Design review of a minibinder against a Nocardioidaceae Ig-like domain-containing protein

The starting design is a 70-residue minibinder that lays its second strand, the following loop and its first helix against an Ig-like domain-containing protein from Nocardioidaceae.

Target sequence: MMKRNKLATGLVATSAVGAAVLAMSGPAHALATNYTPTSSNSGAAVTFTGTNVSFTDIPASQTLTCTTFNLTGTVTNNGVSRLMGAEAGSLGSLTSSGCTNPIAGATTVTPTGTWKVKITGDEVSGVSPATLYDVNADVTAAGCTFDVAGSVDGTFNETNQRFTPTAYATDPNIELEISSTPVGSTCLLLDVQLGDPIDVGGYWTTSGLTITNP

Starting design: MKRYSYLFLVKATSADGKKSITLETTISAPDHDMSESEYIEAAEELVRLLKEGQGYDNVEVELLDRSESN

Folding the sequences together gives this model.
């Protein structure tokens, strides 16, 4: 009765292991779906006002909390349909203040560049999967200096106009991380290291932004 | 790359008692496991940071755990 080992038992190992799962789940769905972002504000404007915005270096268990963290810009090609994953908005006016850490005290977080937002999946009950990307910031904490770069996955709820980051554990791919070797004698005291994943807490609230699917 | 981490309990109070923290924090040694003298020195630097950087008067630190992660 050795023929059972010749059956696609390797199918259980090969097909179940994930080739089929990976091939079926992502790209075909994304290619089939479009979205349209629309700002009702003058000049296609959007301002994302932060509430309880925090950044946690996960391995270090170090958290920075900012009282102000605002992202301002425009909807890209306002009201025009685009593929899932195409840019929805470009946020070039970035401000932050009142950032602190319990060990380091007052910290400086300086967002840099132009942060962008995109929709990555179908809207369900007014909630769209969204990503804040091209994120960059310079950080100084008690003389330890480092950069943070990457993306923040989350959701946009058009009913309450909030972008809410998702926990790091729900996105195993591109995340926000420490993107430069930390410099300064205090960096070891904060346990911050190059490549540490950064979890983002809090939420950002805007107004007049609508996401529609075809 | 291995990360060696040292978890400390920190208790700090200001001279007037109006400012205080009690928390756990991690210090790293990325390339080797610290000797006793090395993590005692790191704990002393943490005490200095809290006193000199944030103005705490009474600072106590205690090693709670040592761990290694990939």
């Amino acid at each position: 009765m050795m023929k059972r080992n010749k059956l696609a038992t390797g199918l259980v190992a090969t097909s179940a292991v994930g080739a089929a799962v990976l091939a079926m789940s992502g790209p075909a769905h994304a290619l089939a779906t479009n979205y349209t972002p629309t700002s009702s504000n003058s000049g296609a404007a959007v301002t994302f006002t932060g509430t309880n915005v925090s950044f946690t270096d996960i391995p270090a268990s170090q958290t920075l909390t900012c009282t102000t963290f605002n992202l301002t810009g425009t909807v890209t090609n306002n009201g025009v349909s685009r593929l899932m994953g195409a840019e929805a908005g470009s946020l070039g006016s970035l401000t932050s203040s009142g950032c602190t850490n319990p060990i380091a005290g007052a910290t400086t977080v300086t967002p840099t560049g132009t942060w962008k937002v995109k929709i990555t999946g179908d809207e369900v009950s007014g909630v769209s999967p969204a990503t804040l990307y091209d994120v960059n910031a310079d950080v100084t904490a008690a003389g330890c200096t480092f950069d943070v770069a990457g993306s923040v996955d989350g959701t946009f709820n058009e009913t309450n106009q909030r972008f809410t980051p998702t926990a790091y554990a729900t996105d195993p791919n591109i995340e926000l991380e420490i993107s430069s070797t930390p410099v300064g004698s205090t960096c070891l005291l904060l346990d911050v290291q190059l490549g540490d994943p950064i979890d983002v807490g809090g939420y950002w609230t805007t107004s007049g932004l609508t996401i529609t699917n075809p | 790359m291995k990360r060696y981490s040292y978890l400390f309990l920190v208790k700090a109070t200001s001279a007037d008692g109006k400012k205080s923290i009690t928390l756990e924090t991690t210090i790293s040694a990325p390339d080797h496991d610290m000797s006793e003298s090395e993590y005692i020195e790191a704990a002393e630097e943490l005490v200095r940071l809290l006193k000199e950087g944030q103005g705490y008067d009474n600072v106590e630190v205690e090693l709670l755990d040592r761990s290694e992660s990939n």

Binder L23, T25, L46 and L50 gather around target I103, an exposed loop residue, while binder Q54 hydrogen bonds to that loop's backbone. Binder I27, P30 and E45 cover a second hydrophobic patch, the target's helical L188 and L189. Polar contacts join binder T25, S28 and R3 to target Q62, D191 and D196, respectively. All structures and effects on binding described here are computed, not measured. Each variant is built on the best design so far, called the incumbent, and mutations always refer to the binder.

S5D+L23F changes a serine that grazes target D191 and a leucine that rests on target P102 and I103. It yields a binder predicted to grip far less firmly than the incumbent. No reliable pose emerges. Repulsion between aspartates or crowding by the phenyl ring could be responsible.

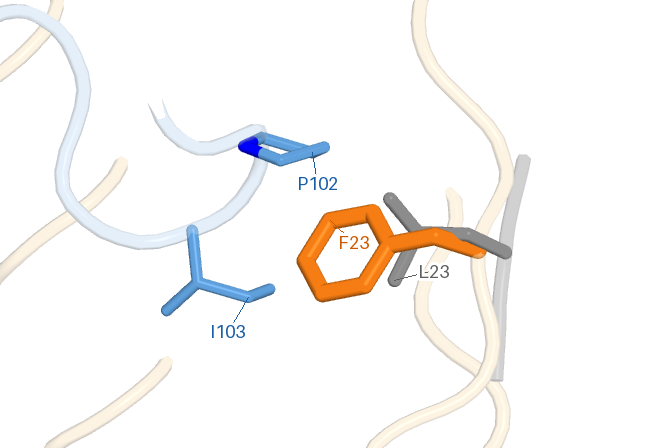
L23F beside target P102 and I103, overlaid on the earlier pose, with the old side chain gray, the new one orange and target residues blue. In every panel, a dashed line is a polar contact in that particular model; some don't hold up in repeat predictions, and the text doesn't count them.

S28Y+L50I replaces a loop serine that hydrogen bonds to target D191 and the backbone of target L188, and a helix leucine lying against target I103. The pair is a large setback for predicted binding. The binder's placement becomes uncertain. Tyrosine may be too bulky for the serine's niche, and the β-branched isoleucine may suit the helix less well.

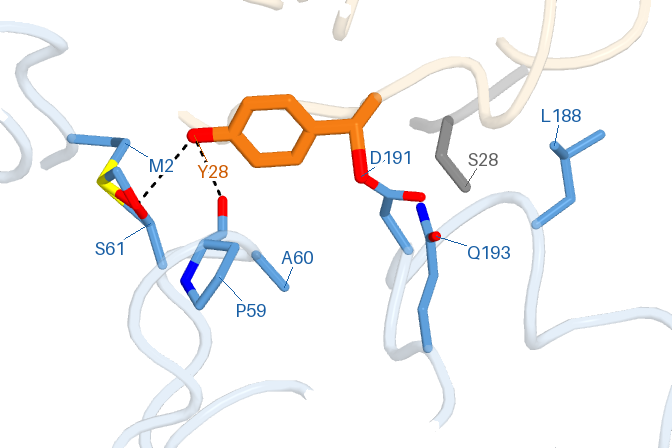
S28Y with nearby target residues, including L188, D191 and Q193.

L23E+L46Y alters two leucines that touch target I103, with binder L23 also meeting target P102. According to the prediction, this variant binds far worse than the incumbent. It has no dependable pose, but a carboxylate and a hydroxyl would plausibly be costly to bury around a hydrophobic side chain.

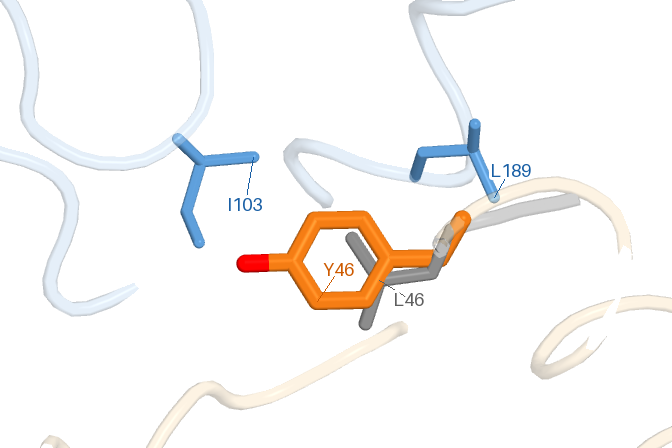
L46Y overlaid on the earlier pose, with target I103 and L189.

R3E+L46K changes an arginine that touches target P59 and Q193 and forms a salt bridge with target D196, along with a leucine on target I103. The computed verdict is that binding is greatly worsened. The contacts cannot be read reliably. The glutamate may repel the target's nearby acids, while the lysine would bring charge into a nonpolar patch.

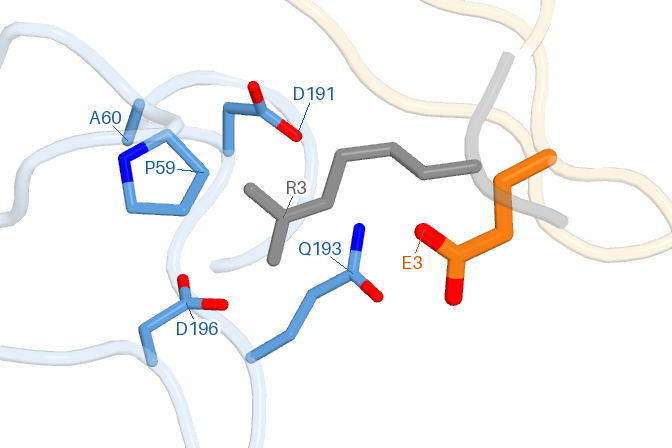
R3E overlaid on the earlier pose, near target P59, D191, Q193 and D196.

T26K+L49Y replaces a strand threonine lying on target D191 and a helix leucine that only brushes target I103, A142 and L189. The change leaves predicted affinity about the same and is not carried forward. Binder K26 hydrogen bonds to the backbone of target P59, and binder Y49 bonds to that of target A104 while packing against target A142 and L189. Losses may offset these gains, including the hydrogen bonds from binder S28 to target L188 and from binder Q54 to target P102.

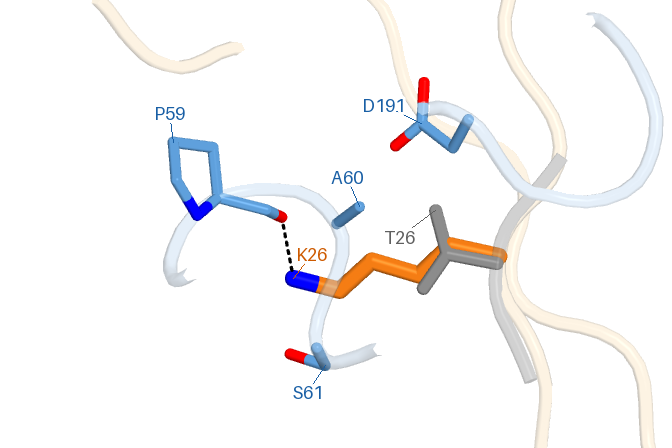
T26K with target P59, A60, S61 and D191.

T25L+T26S changes neighboring threonines. The first hydrogen bonds to target Q62 and touches target I103, and the second meets target D191. The resulting binder is expected to hold the target far less firmly than the incumbent. No clear pose is found. Leucine cannot make the threonine's side-chain hydrogen bond, which is a plausible cause, though the pair does not isolate it.

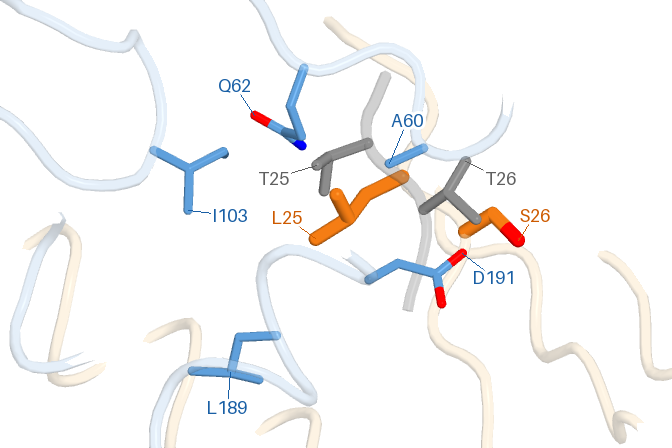
T25L and T26S with target A60, Q62, I103, L189 and D191.

L23E+L46V returns to two leucines that flank target I103. Together the mutations are a setback for modelled binding. Binder E23 keeps contact with target P102 but loses target I103, and binder V46 only skims target I103 and L189, suggesting a thinner hydrophobic cover. The loss is milder than with L23E+L46Y, so alongside this glutamate, valine appears better tolerated than tyrosine.

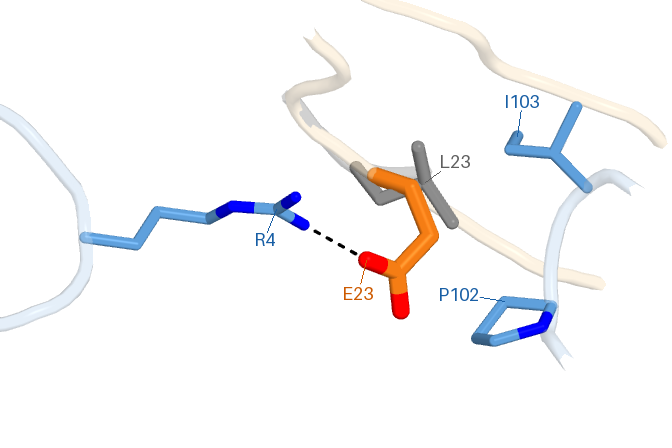
L23E with target R4, P102 and I103.

R3I+S28N replaces the arginine paired with target D196 and the serine bonded to target L188 and D191. The prediction has this variant binding worse than the incumbent. Binder I3 makes no lasting contact, and binder N28 keeps a hydrogen bond to target D191 but loses the backbone bond to target L188. The pose also shifts, and binder L46 comes off target I103, so the cost may be spread across the interface.

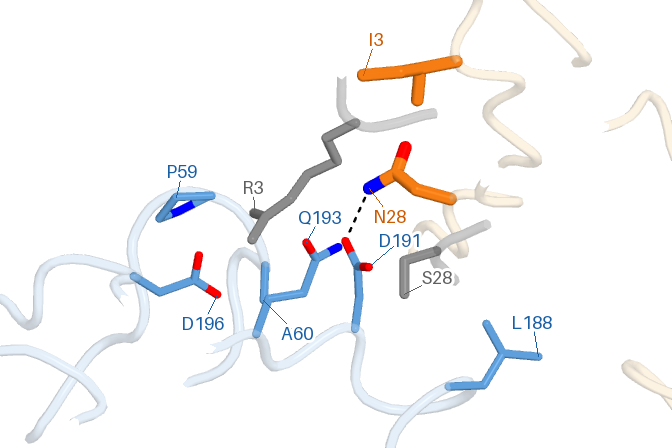
R3I and S28N near target P59, L188, D191, Q193 and D196.

T25K+L49V changes the threonine bonded to target Q62 and the leucine loosely touching target I103, A142 and L189. The verdict on predicted binding is much worse, and the starting design remains the incumbent. There is no trustworthy pose. As with T25L, a longer side chain may be unable to reproduce the threonine's close polar contact, although the valine could contribute.

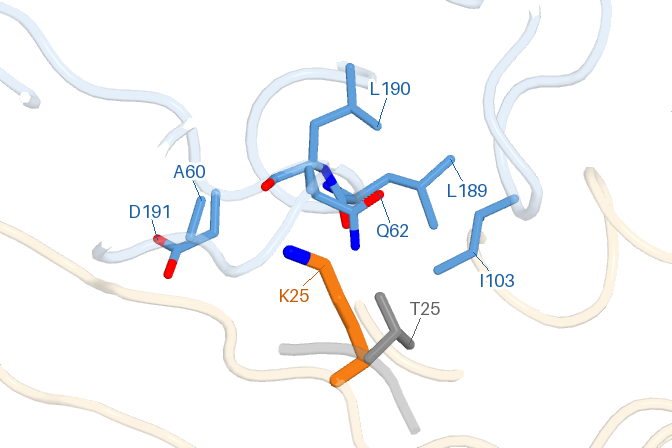
T25K among target residues including Q62, I103, L189 and D191.

Y39R+L46F alters a helix tyrosine with no stable target contact and a leucine on target I103. The change increases predicted affinity, and this variant becomes the incumbent. Binder R39 also makes no stable contact, whereas binder F46 spans target I103 and L189. Bridging the two hydrophobic patches is the likelier explanation, though neither mutation is tested alone. Binder I27 gains contact with target L188, and binder S28 adds a backbone hydrogen bond to target D191. Binder T25 comes off target I103, and binder R3 loses its salt bridge, which therefore seems dispensable.

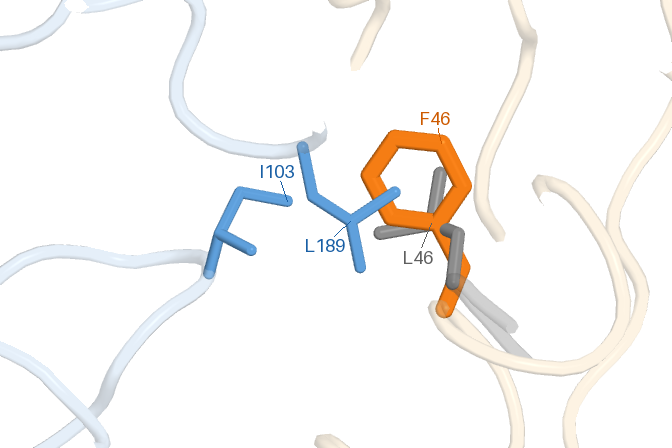
L46F with target I103 and L189.

E45G+L50R replaces a glutamate lying against target L189 and a leucine that now only grazes target P102 and I103. It gives a binder modelled to grip far less firmly than the incumbent. Its position on the target is unresolved. Glycine removes a packing side chain and may loosen the helix, while arginine would put charge beside the hydrophobic loop.

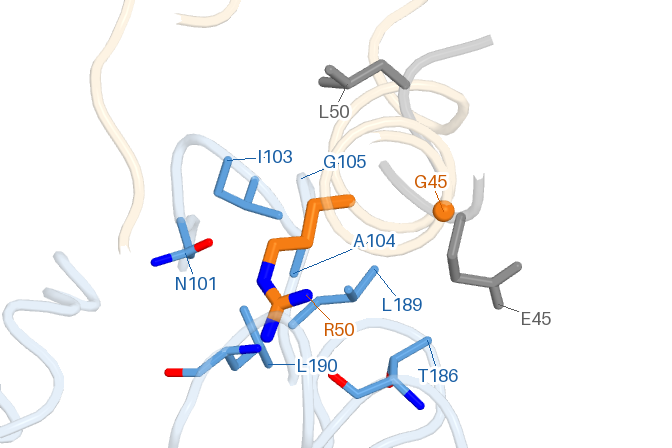
E45G and L50R overlaid on the earlier pose, near target I103, A104 and L189.

V10I+A42V enlarges a strand valine with no lasting target contact and a helix alanine that brushes target L189. Introduced into this binder, the pair is an improvement for predicted binding and is carried forward. Binder I10 still makes no lasting contact, binder V42 lightly touches target L188, and binder T25 regains target I103. These small differences do not clearly explain the gain, which may come from better packing within the binder.

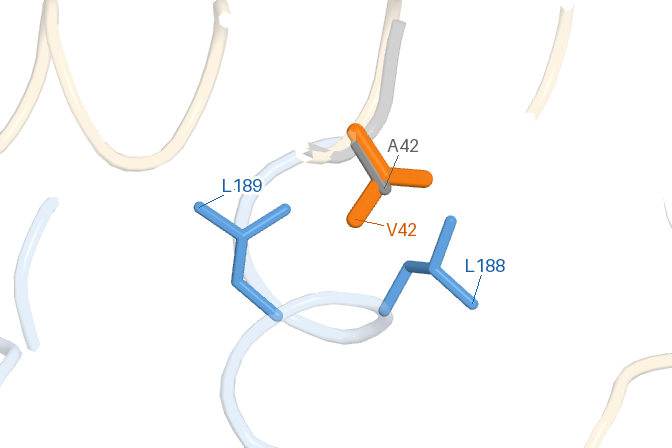
A42V with target L188 and L189.

L49Y+Q54H changes a leucine now resting on target I103 and A142, and the glutamine that bonds to the backbone of target P102 and I103 and touches target G105. According to the prediction, this variant binds far worse than the incumbent. No convincing pose remains. L49Y is tolerated in an earlier variant, so suspicion falls on losing the glutamine, though tyrosine may fit differently now that binder F46 is present.

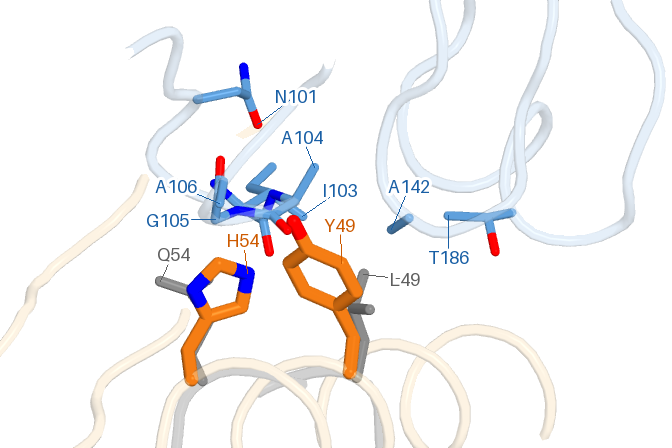
L49Y and Q54H overlaid on the earlier pose, near target I103, A104, G105 and A142.

T26S+Q54G trims a threonine that now just reaches target D191 and removes the glutamine side chain bonded to the target loop. The computed verdict is that binding is worsened. Binder S26 skims target A60 and D191, and binder G54 has no stable contact. The missing hydrogen bonds to the loop backbone are the likely cost.

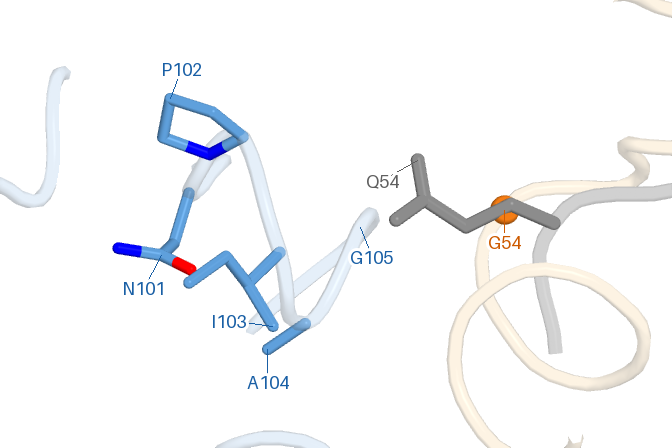
Q54G with the target loop from N101 to G105.

T25V+L49K replaces the threonine between target Q62 and I103 and the leucine on target I103 and A142. The change sharply decreases predicted affinity. The pose is too uncertain to interpret. Valine keeps threonine's shape but lacks its hydroxyl, consistent with a need for that hydrogen bond, yet lysine in a nonpolar site could equally explain the result.

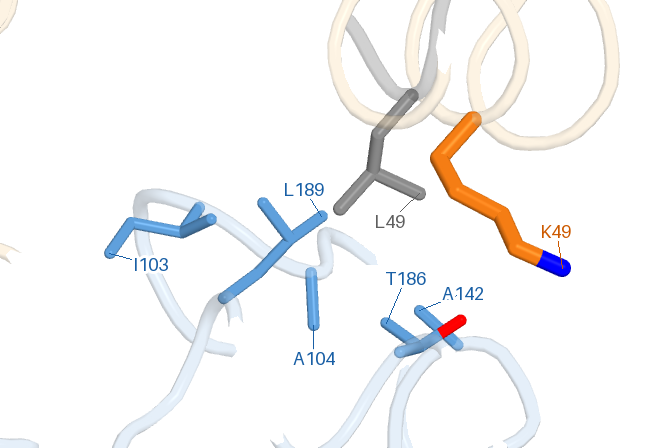
L49K with target I103, A104, A142, T186 and L189.

T26H+Q54Y puts rings in place of the threonine grazing target D191 and the glutamine bonded to target P102 and I103. It yields a binder expected to grip far less firmly than the incumbent. The binder cannot be placed with confidence. Tyrosine probably cannot mimic the glutamine's amide against the target backbone, although the histidine may share the blame.

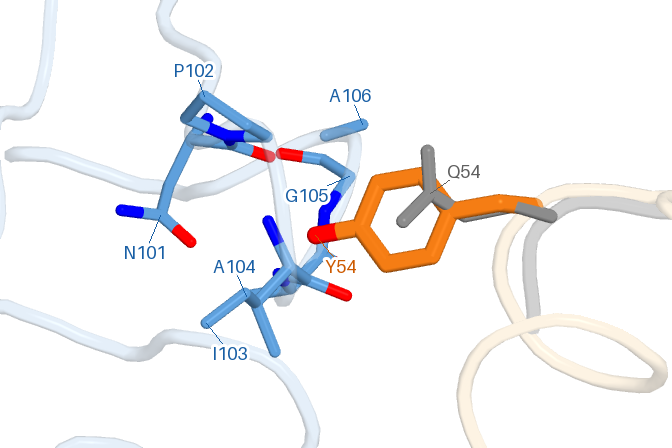
Q54Y overlaid on the earlier pose, with target N101 through A106.

K18S+L50F changes a loop lysine with no stable target contact and the leucine that lightly touches target P102 and I103. The pair improves modelled binding, and this variant becomes the incumbent. Binder S18 makes no stable contact either, while binder F50 settles against target I103. Binder A29 also gains a backbone hydrogen bond to target D191 and packs against target D191 and Q193. Fuller cover of target I103 is a plausible cause, but a contribution from K18S cannot be excluded.

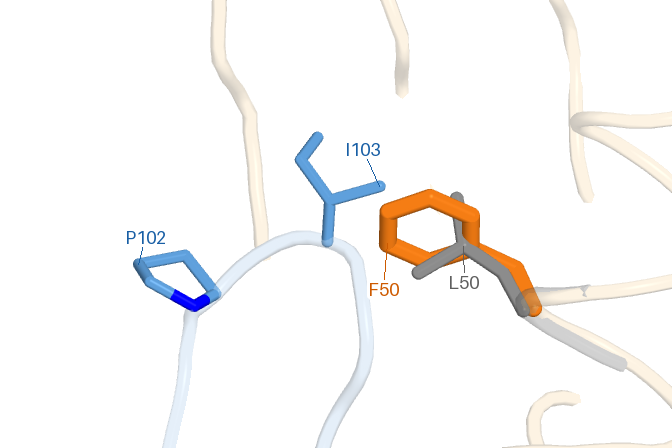
L50F with target P102 and I103.

I21V+F50W shortens an isoleucine that brushes target P102 and enlarges the phenylalanine on target I103. The variant is predicted to bind far worse than the incumbent. Binder V21 has no lasting contact, and binder W50 only grazes target P102 and I103. Binder Q54 loses its bond to target P102, and binder A29 and P30 lose packing against target D191 and L188, respectively. The indole may be too large to let the surfaces close.

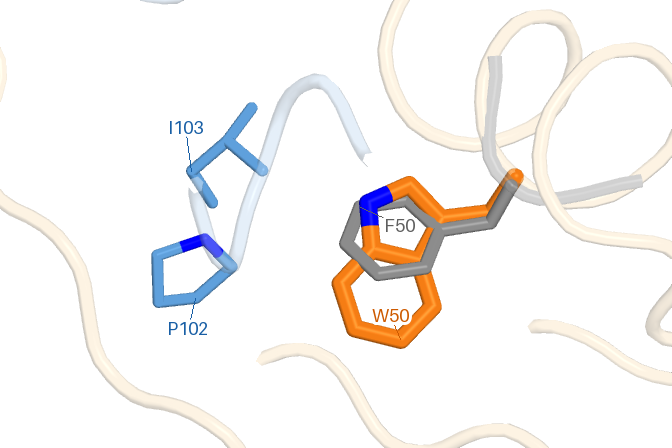
F50W with target P102 and I103.

The best design overall carries V10I+K18S+Y39R+A42V+L46F+L50F. It is predicted to bind far better than the starting design, and its interface is modelled with confidence.

Final design: MKRYSYLFLIKATSADGSKSITLETTISAPDHDMSESERIEVAEEFVRLFKEGQGYDNVEVELLDRSESN

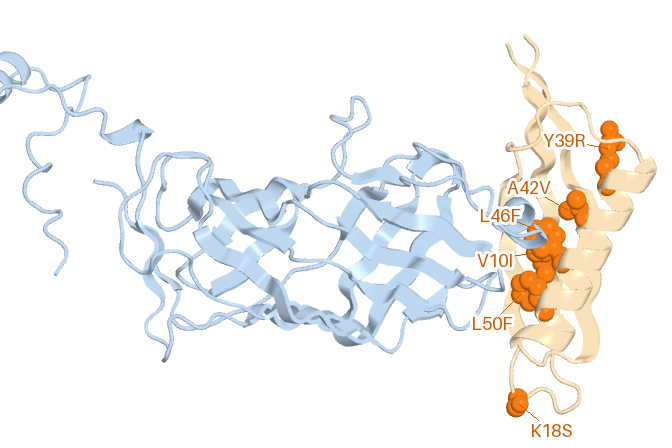
The final complex, with the target pale blue, the binder pale orange and side chains that differ from the start as orange spheres.

The predictions favor a close hydrophobic fit around target I103 that extends to target L188 and L189. Binder F46 and L49 bridge target I103 and L189, and binder L23 and F50 complete the cover of target I103. Binder I27 and P30 rest on target L188, and binder E45 on target L189. Phenylalanine appears to suit binder positions 46 and 50, although each arrives with a second mutation.

Around this core, the predictions favor well-placed polar groups: binder T25 for target Q62, the amide of binder Q54 for the backbone of target P102 and I103, and the small binder residues S28 and A29 for target D191. The salt bridge from binder R3 appears optional. With the caution that all the evidence comes from paired mutations, the changes to avoid in the binder are charge at positions 23, 46, 49 and 50, tyrosine at 46, tryptophan at 50, and replacement of T25, S28 or Q54.